Biochemist: The target is hydrogenase maturation factor HypA from Thermoanaerobacterales.

Target sequence: MHELSVTESIVNMVLNETKKRDIKKVTKINLVLGELTGFEEDSIKFYFDILSENTPLYGAVLNFKKIKAEFKCRKCGMIYNRSNFTFKCPNCGESGVLIEKGKELYIDSIDVE

Starting minibinder sequence: DYLMYKVPAGFAEELVEVFKRFGIDFKVERGREYWYFYGDRSSPTFPRFKRRARNFIKLAAKLAQ

Structure prediction before any mutation:
Amino acid sequence: MHELSVTESIVNMVLNETKKRDIKKVTKINLVLGELTGFEEDSIKFYFDILSENTPLYGAVLNFKKIKAEFKCRKCGMIYNRSNFTFKCPNCGESGVLIEKGKELYIDSIDVE
Amino acid sequence: DYLMYKVPAGFAEELVEVFKRFGIDFKVERGREYWYFYGDRSSPTFPRFKRRARNFIKLAAKLAQ
């Protein structure tokens, strides 16, 4: 499962931080999630609940900041987000290239007690 | 003595993988529209079977919409 693997990585990273800093309880994990990753938030939450059992992370709220992909038109240079139905530039109709955003998955911050 | 949950067939193989991965005791019978998952109430993992099956069924219902 795609979400199991990535959720396991997230949990392990936060657990390592809790051990380094002797954190007894994590209340929130703030995640950045790009739209092009294809990960379902509800699936990540399901696996998190299993993987966090008997850890300082149990019961923590997962908060997701969604990042839209940014494209640059190859012809006119406009920077745009894609619509649900096309990757074409809204200005001139030519195709664009993905420049940076939309494939992120990382931990932004954690809230602790 | 068993507790049974029915799971839509399109999601059932994932639940089999979850139970195997996390060491949760179960039995399963394949049906056409649903698979039937059984947890033995005497199993040490029964509380996890019950919790995870219920949560998975909720997830599957959300994903089907």

Structural biologist: Every structure and outcome here is a computed prediction, and none comes from an assay.

Biochemist: The first step is E14L, in the binder's first helix. What happens?

Structural biologist: Predicted binding is weaker. The binder's Glu14 rests against the target's Met1 and hydrogen-bonds to its Tyr47. Leucine cannot make that bond, which may be why the variant has no reliable placement. The starting design remains the incumbent, the best so far.

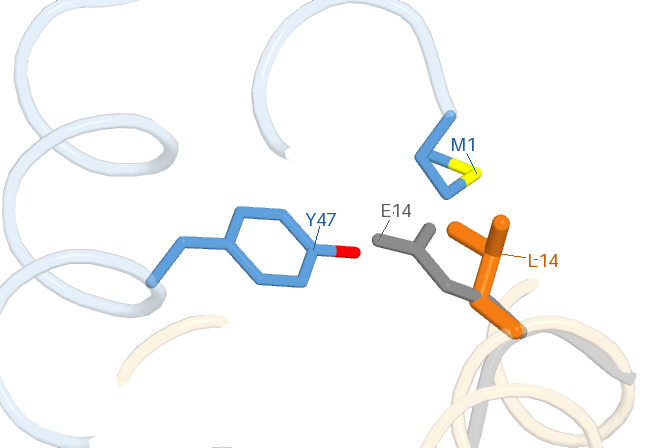
E14L laid onto the earlier pose, with the old side chain gray, the new one orange, and target Met1 and Tyr47 blue. These views use one predicted model apiece and draw its polar contacts as dashes; the text goes by what most predictions agree on, which may be fewer bonds.

Biochemist: What about L63F, near the end of the second helix?

Structural biologist: Predicted affinity is lower. The binder's Leu63 lies against Glu40 in a target loop. With phenylalanine the binding mode becomes uncertain, perhaps because a rigid ring fits poorly there.

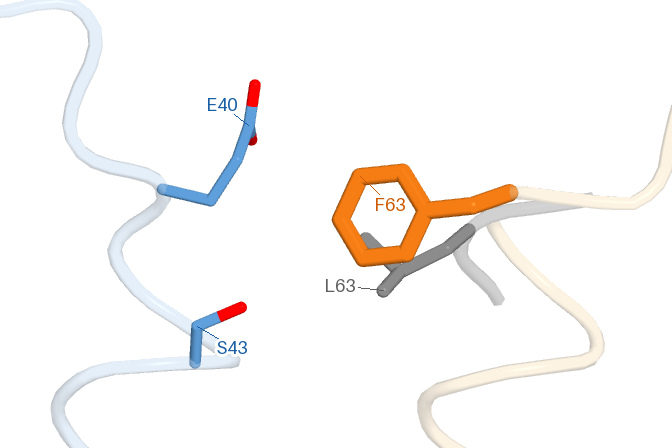
L63F beside target Glu40 and Ser43.

Biochemist: And E14Y?

Structural biologist: It weakens predicted binding, and no dependable pose emerges. Tyrosine can hydrogen-bond, but its bulk and reach probably make it a poor substitute for glutamate beside the target's Tyr47.

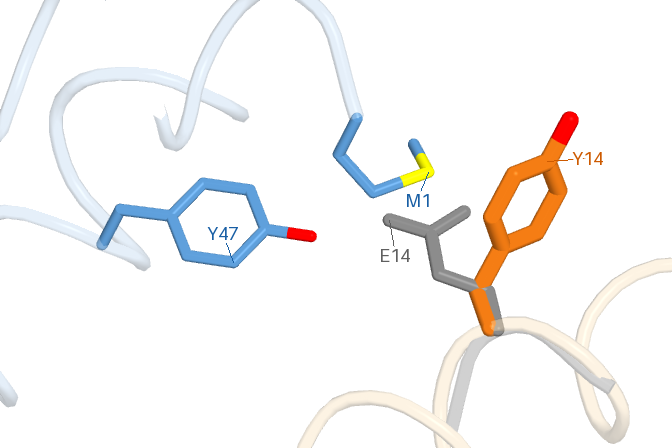
E14Y overlaid on the earlier pose, with target Met1 and Tyr47.

Biochemist: How does N55L, in the second helix, fare?

Structural biologist: Predicted affinity drops. The binder's Asn55 sits against the target's Phe46, seemingly a good neighbour for leucine, yet the variant cannot be placed with confidence. The position may need a small polar group.

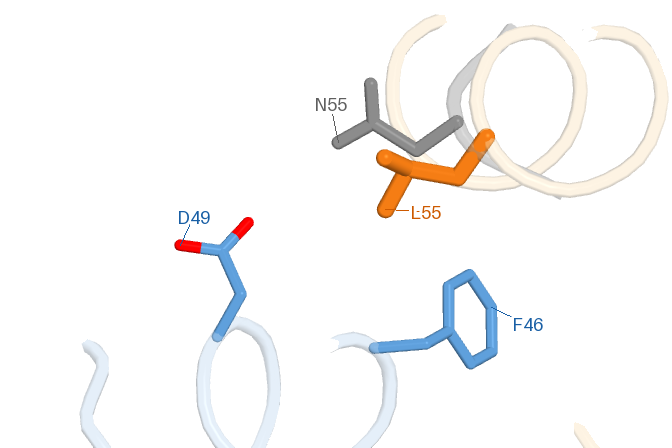
N55L overlaid on the earlier pose, with target Phe46 and Asp49.

Biochemist: Next is E17V, in the first helix.

Structural biologist: Predicted binding is weaker. The binder's Glu17 only grazes the target's Met1, so there is little contact to lose, but the pose turns unreliable. Valine branches close to the backbone and tends to destabilize helices, which could be the cause.

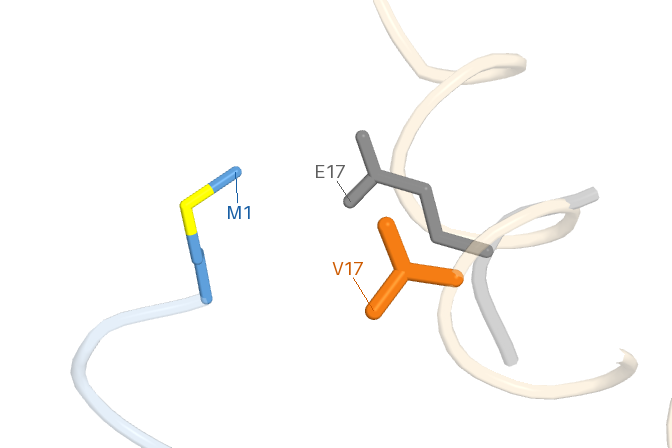
E17V near target Met1.

Biochemist: What does L63Y do?

Structural biologist: It lowers predicted affinity and leaves the placement in doubt. Both aromatic replacements fare worse than leucine, suggesting that the spot beside the target's Glu40 prefers a smaller side chain.

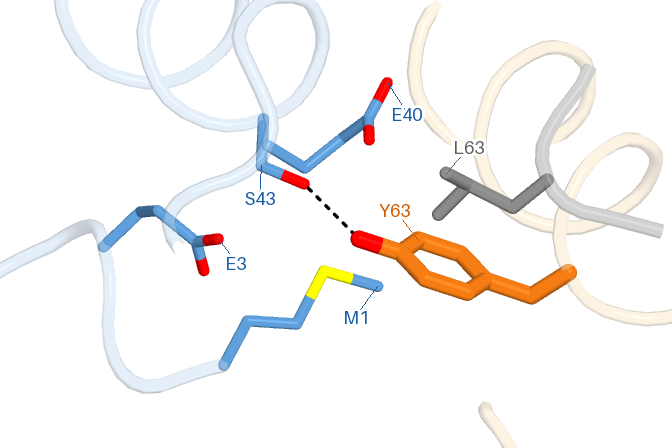
L63Y with target Met1, Glu3, Glu40 and Ser43.

Biochemist: And E17F?

Structural biologist: Predicted binding is stronger. Where glutamate hardly reaches the target's Met1, the binder's Phe17 settles against both Met1 and Leu4. The ring plausibly covers nonpolar surface that valine is too short to reach. This design becomes the incumbent.

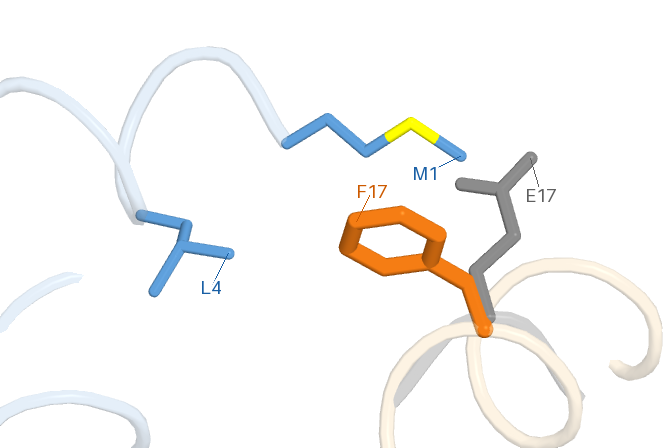
E17F with target Met1 and Leu4.

Biochemist: What comes of adding K27R, in the binder's second strand?

Structural biologist: Predicted affinity is much lower, and no convincing pose remains. The binder's Lys27 has no lasting contact with the target, and arginine keeps its charge, so the contacts do not explain this.

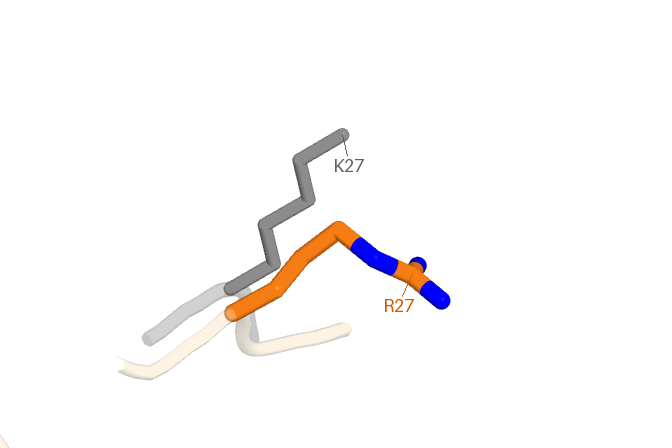
K27R, with no target residue close enough to draw.

Biochemist: How about A53V, in the second helix?

Structural biologist: Predicted binding weakens. The binder's Ala53 makes no persistent target contact, yet with valine the pose is uncertain. An effect on the binder's own fold is possible, though the contacts cannot tell us.

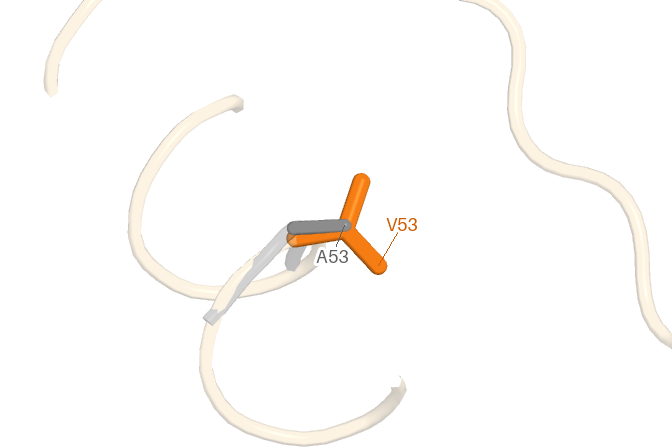
A53V, with no target residue near enough to show.

Biochemist: What is the result of E14I?

Structural biologist: Predicted binding is far weaker. In the incumbent, Glu14 hydrogen-bonds to the target's Tyr47 and to the backbone of its Met1. Isoleucine's side chain can do neither, and the variant finds no trustworthy pose. Three replacements now point to the carboxylate mattering here.

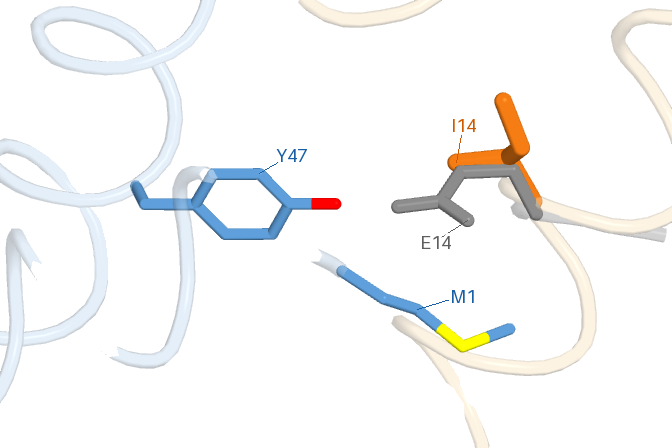
E14I overlaid on the earlier pose, with target Met1 and Tyr47.

Biochemist: And R21V, further along that helix?

Structural biologist: Predicted affinity falls sharply. The binder's Arg21 forms a salt bridge with the target's Glu8. Valine is short and has no polar group to offer that acid, which may explain why the placement becomes unreliable.

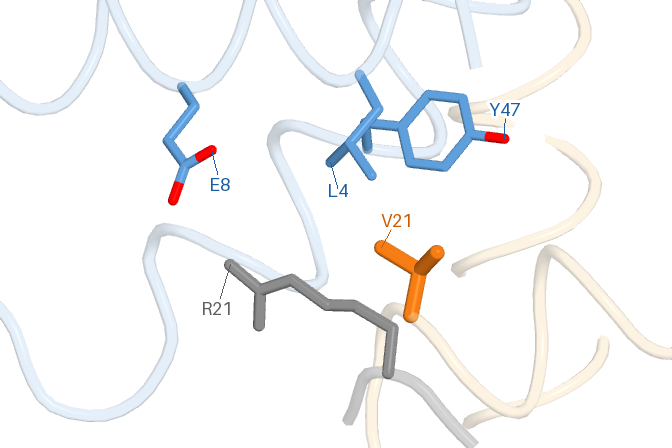
R21V overlaid on the earlier pose, with target Leu4, Glu8 and Tyr47.

Biochemist: The next step is M4R, in the binder's first strand.

Structural biologist: Predicted affinity is higher. Neither methionine nor arginine at this binder position touches the target consistently, so the contacts leave the gain unexplained. The incumbent now carries E17F+M4R.

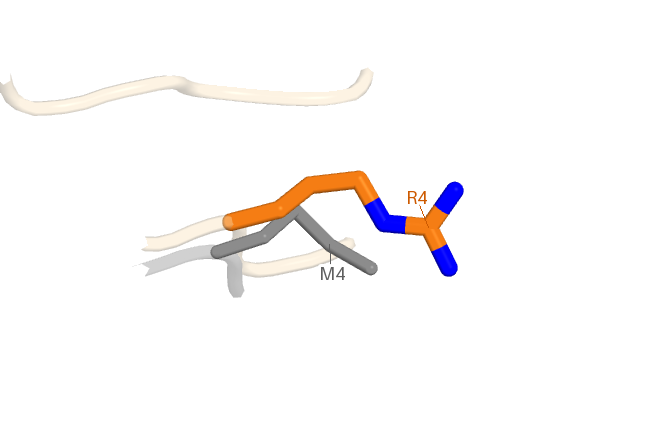
M4R, with no target residue within drawing range.

Biochemist: What about R52I, in the second helix?

Structural biologist: It strengthens predicted binding. The binder's Arg52 lies against the target's Asp49 and Ile50, hydrogen-bonds to the Asp49 backbone, and forms salt bridges with Asp49 and Glu53. Ile52 gives up those polar links and nestles against Phe46 and Ile50. The binder's Phe22 also gains contact with the target's Tyr47, and its Asn55 gains a hydrogen bond to Asp49.

I infer that a snug nonpolar fit is worth more here than salt bridges, which compete with water. The edit joins the incumbent.

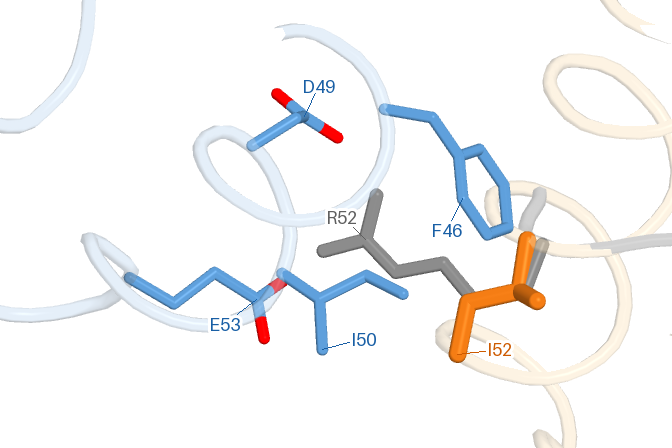
R52I with target Phe46, Asp49, Ile50 and Glu53.

Biochemist: Then what does I52V do?

Structural biologist: Predicted affinity is about the same. Valine touches the target's Phe46 and Ile50 just as isoleucine does, so the extra carbon appears dispensable. The incumbent keeps Ile52.

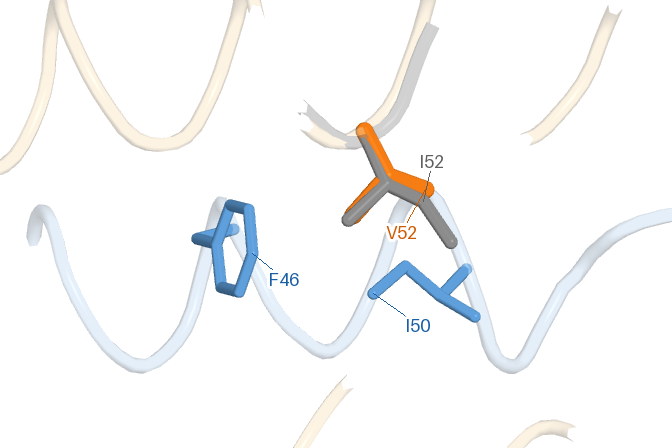
I52V with target Phe46 and Ile50.

Biochemist: And F17E, which restores the starting residue?

Structural biologist: Predicted binding hardly changes. The ring's packing on the target's Met1 and Leu4 gives way to a glancing touch on Met1, and the binder's Phe22 loses contact with Tyr47. Phe17 helps in the starting design but seems less necessary once Arg4 and Ile52 are present. It stays in the incumbent.

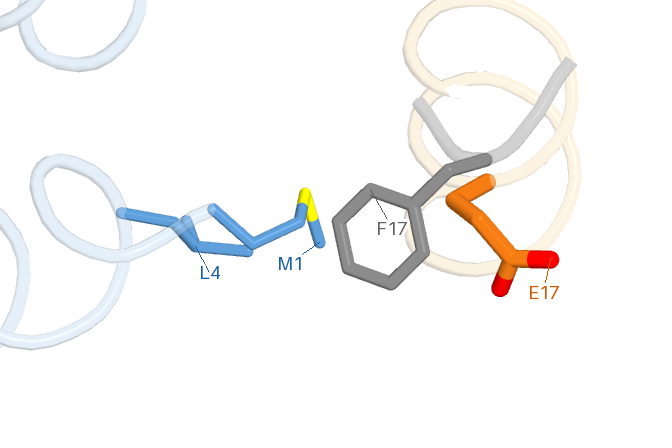
F17E with target Met1 and Leu4.

Biochemist: How does N55D turn out?

Structural biologist: Predicted affinity is essentially unchanged. The binder's Asp55 still rests on the target's Phe46, but the hydrogen bond to Asp49 is replaced by two negative charges close together. The binder's Arg51 leaves the target's Asp49 and Tyr58 for a salt bridge with Glu53. Its Glu14 gains a hydrogen bond to the Met1 backbone, while its Phe22 loses Tyr47.

These shifts may offset one another. Unlike leucine, aspartate preserves asparagine's shape and polarity. The incumbent retains Asn55.

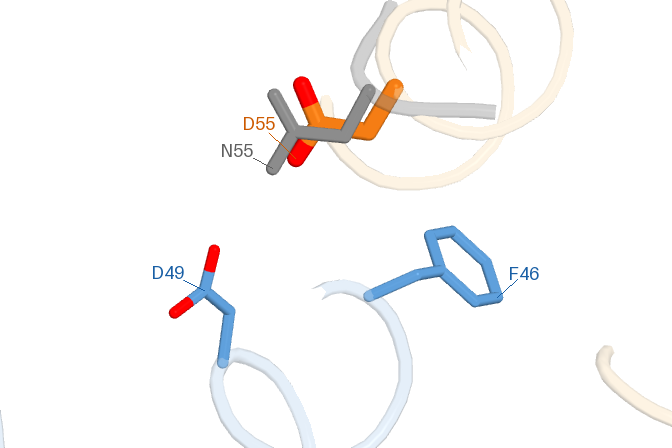
N55D with target Phe46 and Asp49.

Biochemist: What happens with F22M, in the first helix?

Structural biologist: Predicted binding is weaker. The binder's Phe22 sits among the target's Leu4, Tyr47, Ile50 and Leu51, whereas methionine keeps only Ile50 and Leu51. The binder's Val18 and Ile52 also lose contact with Phe46, though its Arg51 gains a salt bridge with Glu53. The broad ring probably fills this hydrophobic patch better and holds its neighbours in place.

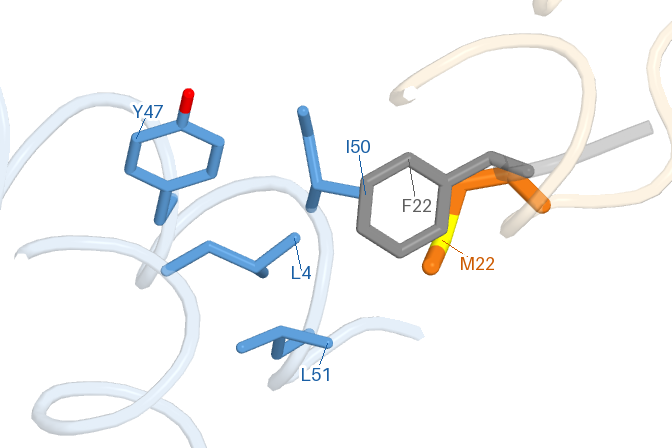
F22M with target Leu4, Tyr47, Ile50 and Leu51.

Biochemist: And L59E, in the second helix?

Structural biologist: Predicted affinity is far lower, with no credible pose. The binder's Leu59 packs against the target's Asp42, Ser43 and Phe46. Glutamate would put a negative charge beside Asp42 and remove nonpolar cover from Phe46, both likely to be costly.

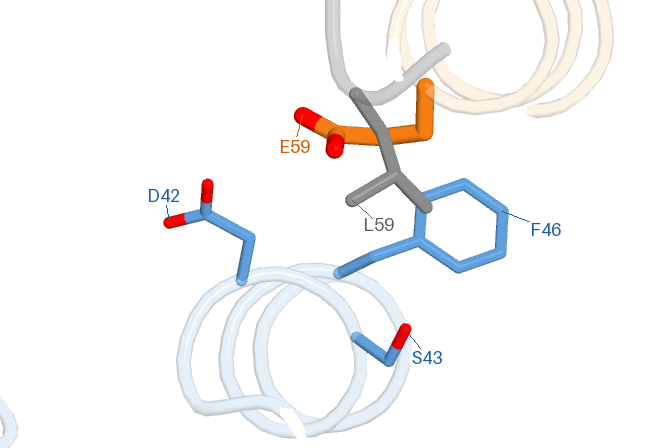
L59E with target Asp42, Ser43 and Phe46.

Biochemist: What does R21Y give?

Structural biologist: Predicted binding stays about level. Like arginine, the binder's Tyr21 lies against the target's Leu4, and it trades the salt bridge with Glu8 for a hydrogen bond. The binder's Phe22 loses its Tyr47 contact. Taken with the valine result, this suggests that reach and a polar tip matter more than charge. The incumbent keeps Arg21.

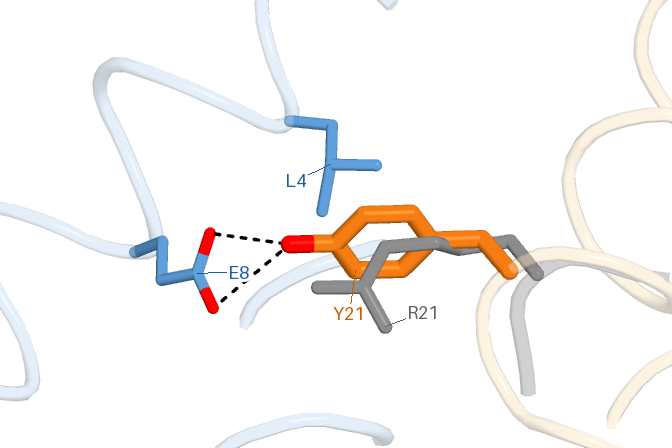
R21Y with target Leu4 and Glu8.

Biochemist: Which design is best overall?

Structural biologist: The one carrying M4R+E17F+R52I. Its predicted binding is far stronger than the starting design's, and its interface is modelled with confidence.

Final sequence: DYLRYKVPAGFAEELVFVFKRFGIDFKVERGREYWYFYGDRSSPTFPRFKRIARNFIKLAAKLAQ

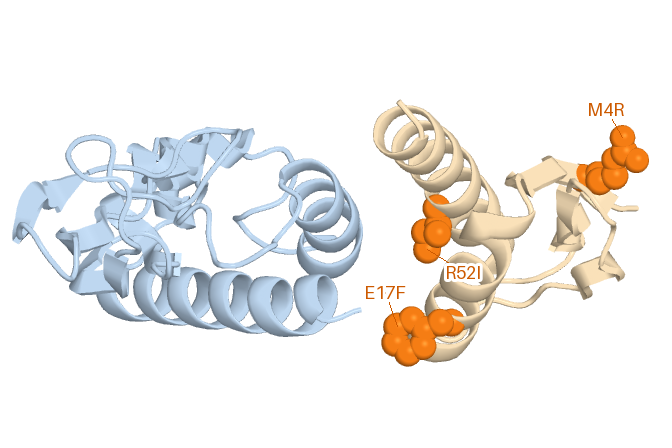
The final complex, with the target pale blue, the binder pale orange, and side chains that differ from the start as orange spheres.

Biochemist: So what does this target want from a binder?

Structural biologist: The predictions favor nonpolar cover for the target's Leu4, Phe46, Tyr47, Ile50 and Leu51. On the binder, that means an aromatic ring at 22, isoleucine or valine at 52, and leucine at 59. Val18 and Phe56 also pack there, though neither is varied. Phenylalanine at 17 extends the cover to the target's Met1, but its benefit depends on the rest of the design.

Around that patch, they favor binder Glu14 for the target's Tyr47, a long hydrogen-bond donor such as arginine or tyrosine at 21 for Glu8, and a small polar residue at 55. The binder's Arg48, Arg51 and Lys62 pair with the target's Glu53, Asp49 and Asp42, respectively, although no edit tests them directly.

The binder changes to avoid are hydrophobic or aromatic replacements at 14, valine at 17 or 21, methionine at 22, leucine at 55, an acid at 59 and aromatic rings at 63. Away from the interface, the predictions prefer Arg4, Lys27 and Ala53, for reasons the contacts do not reveal.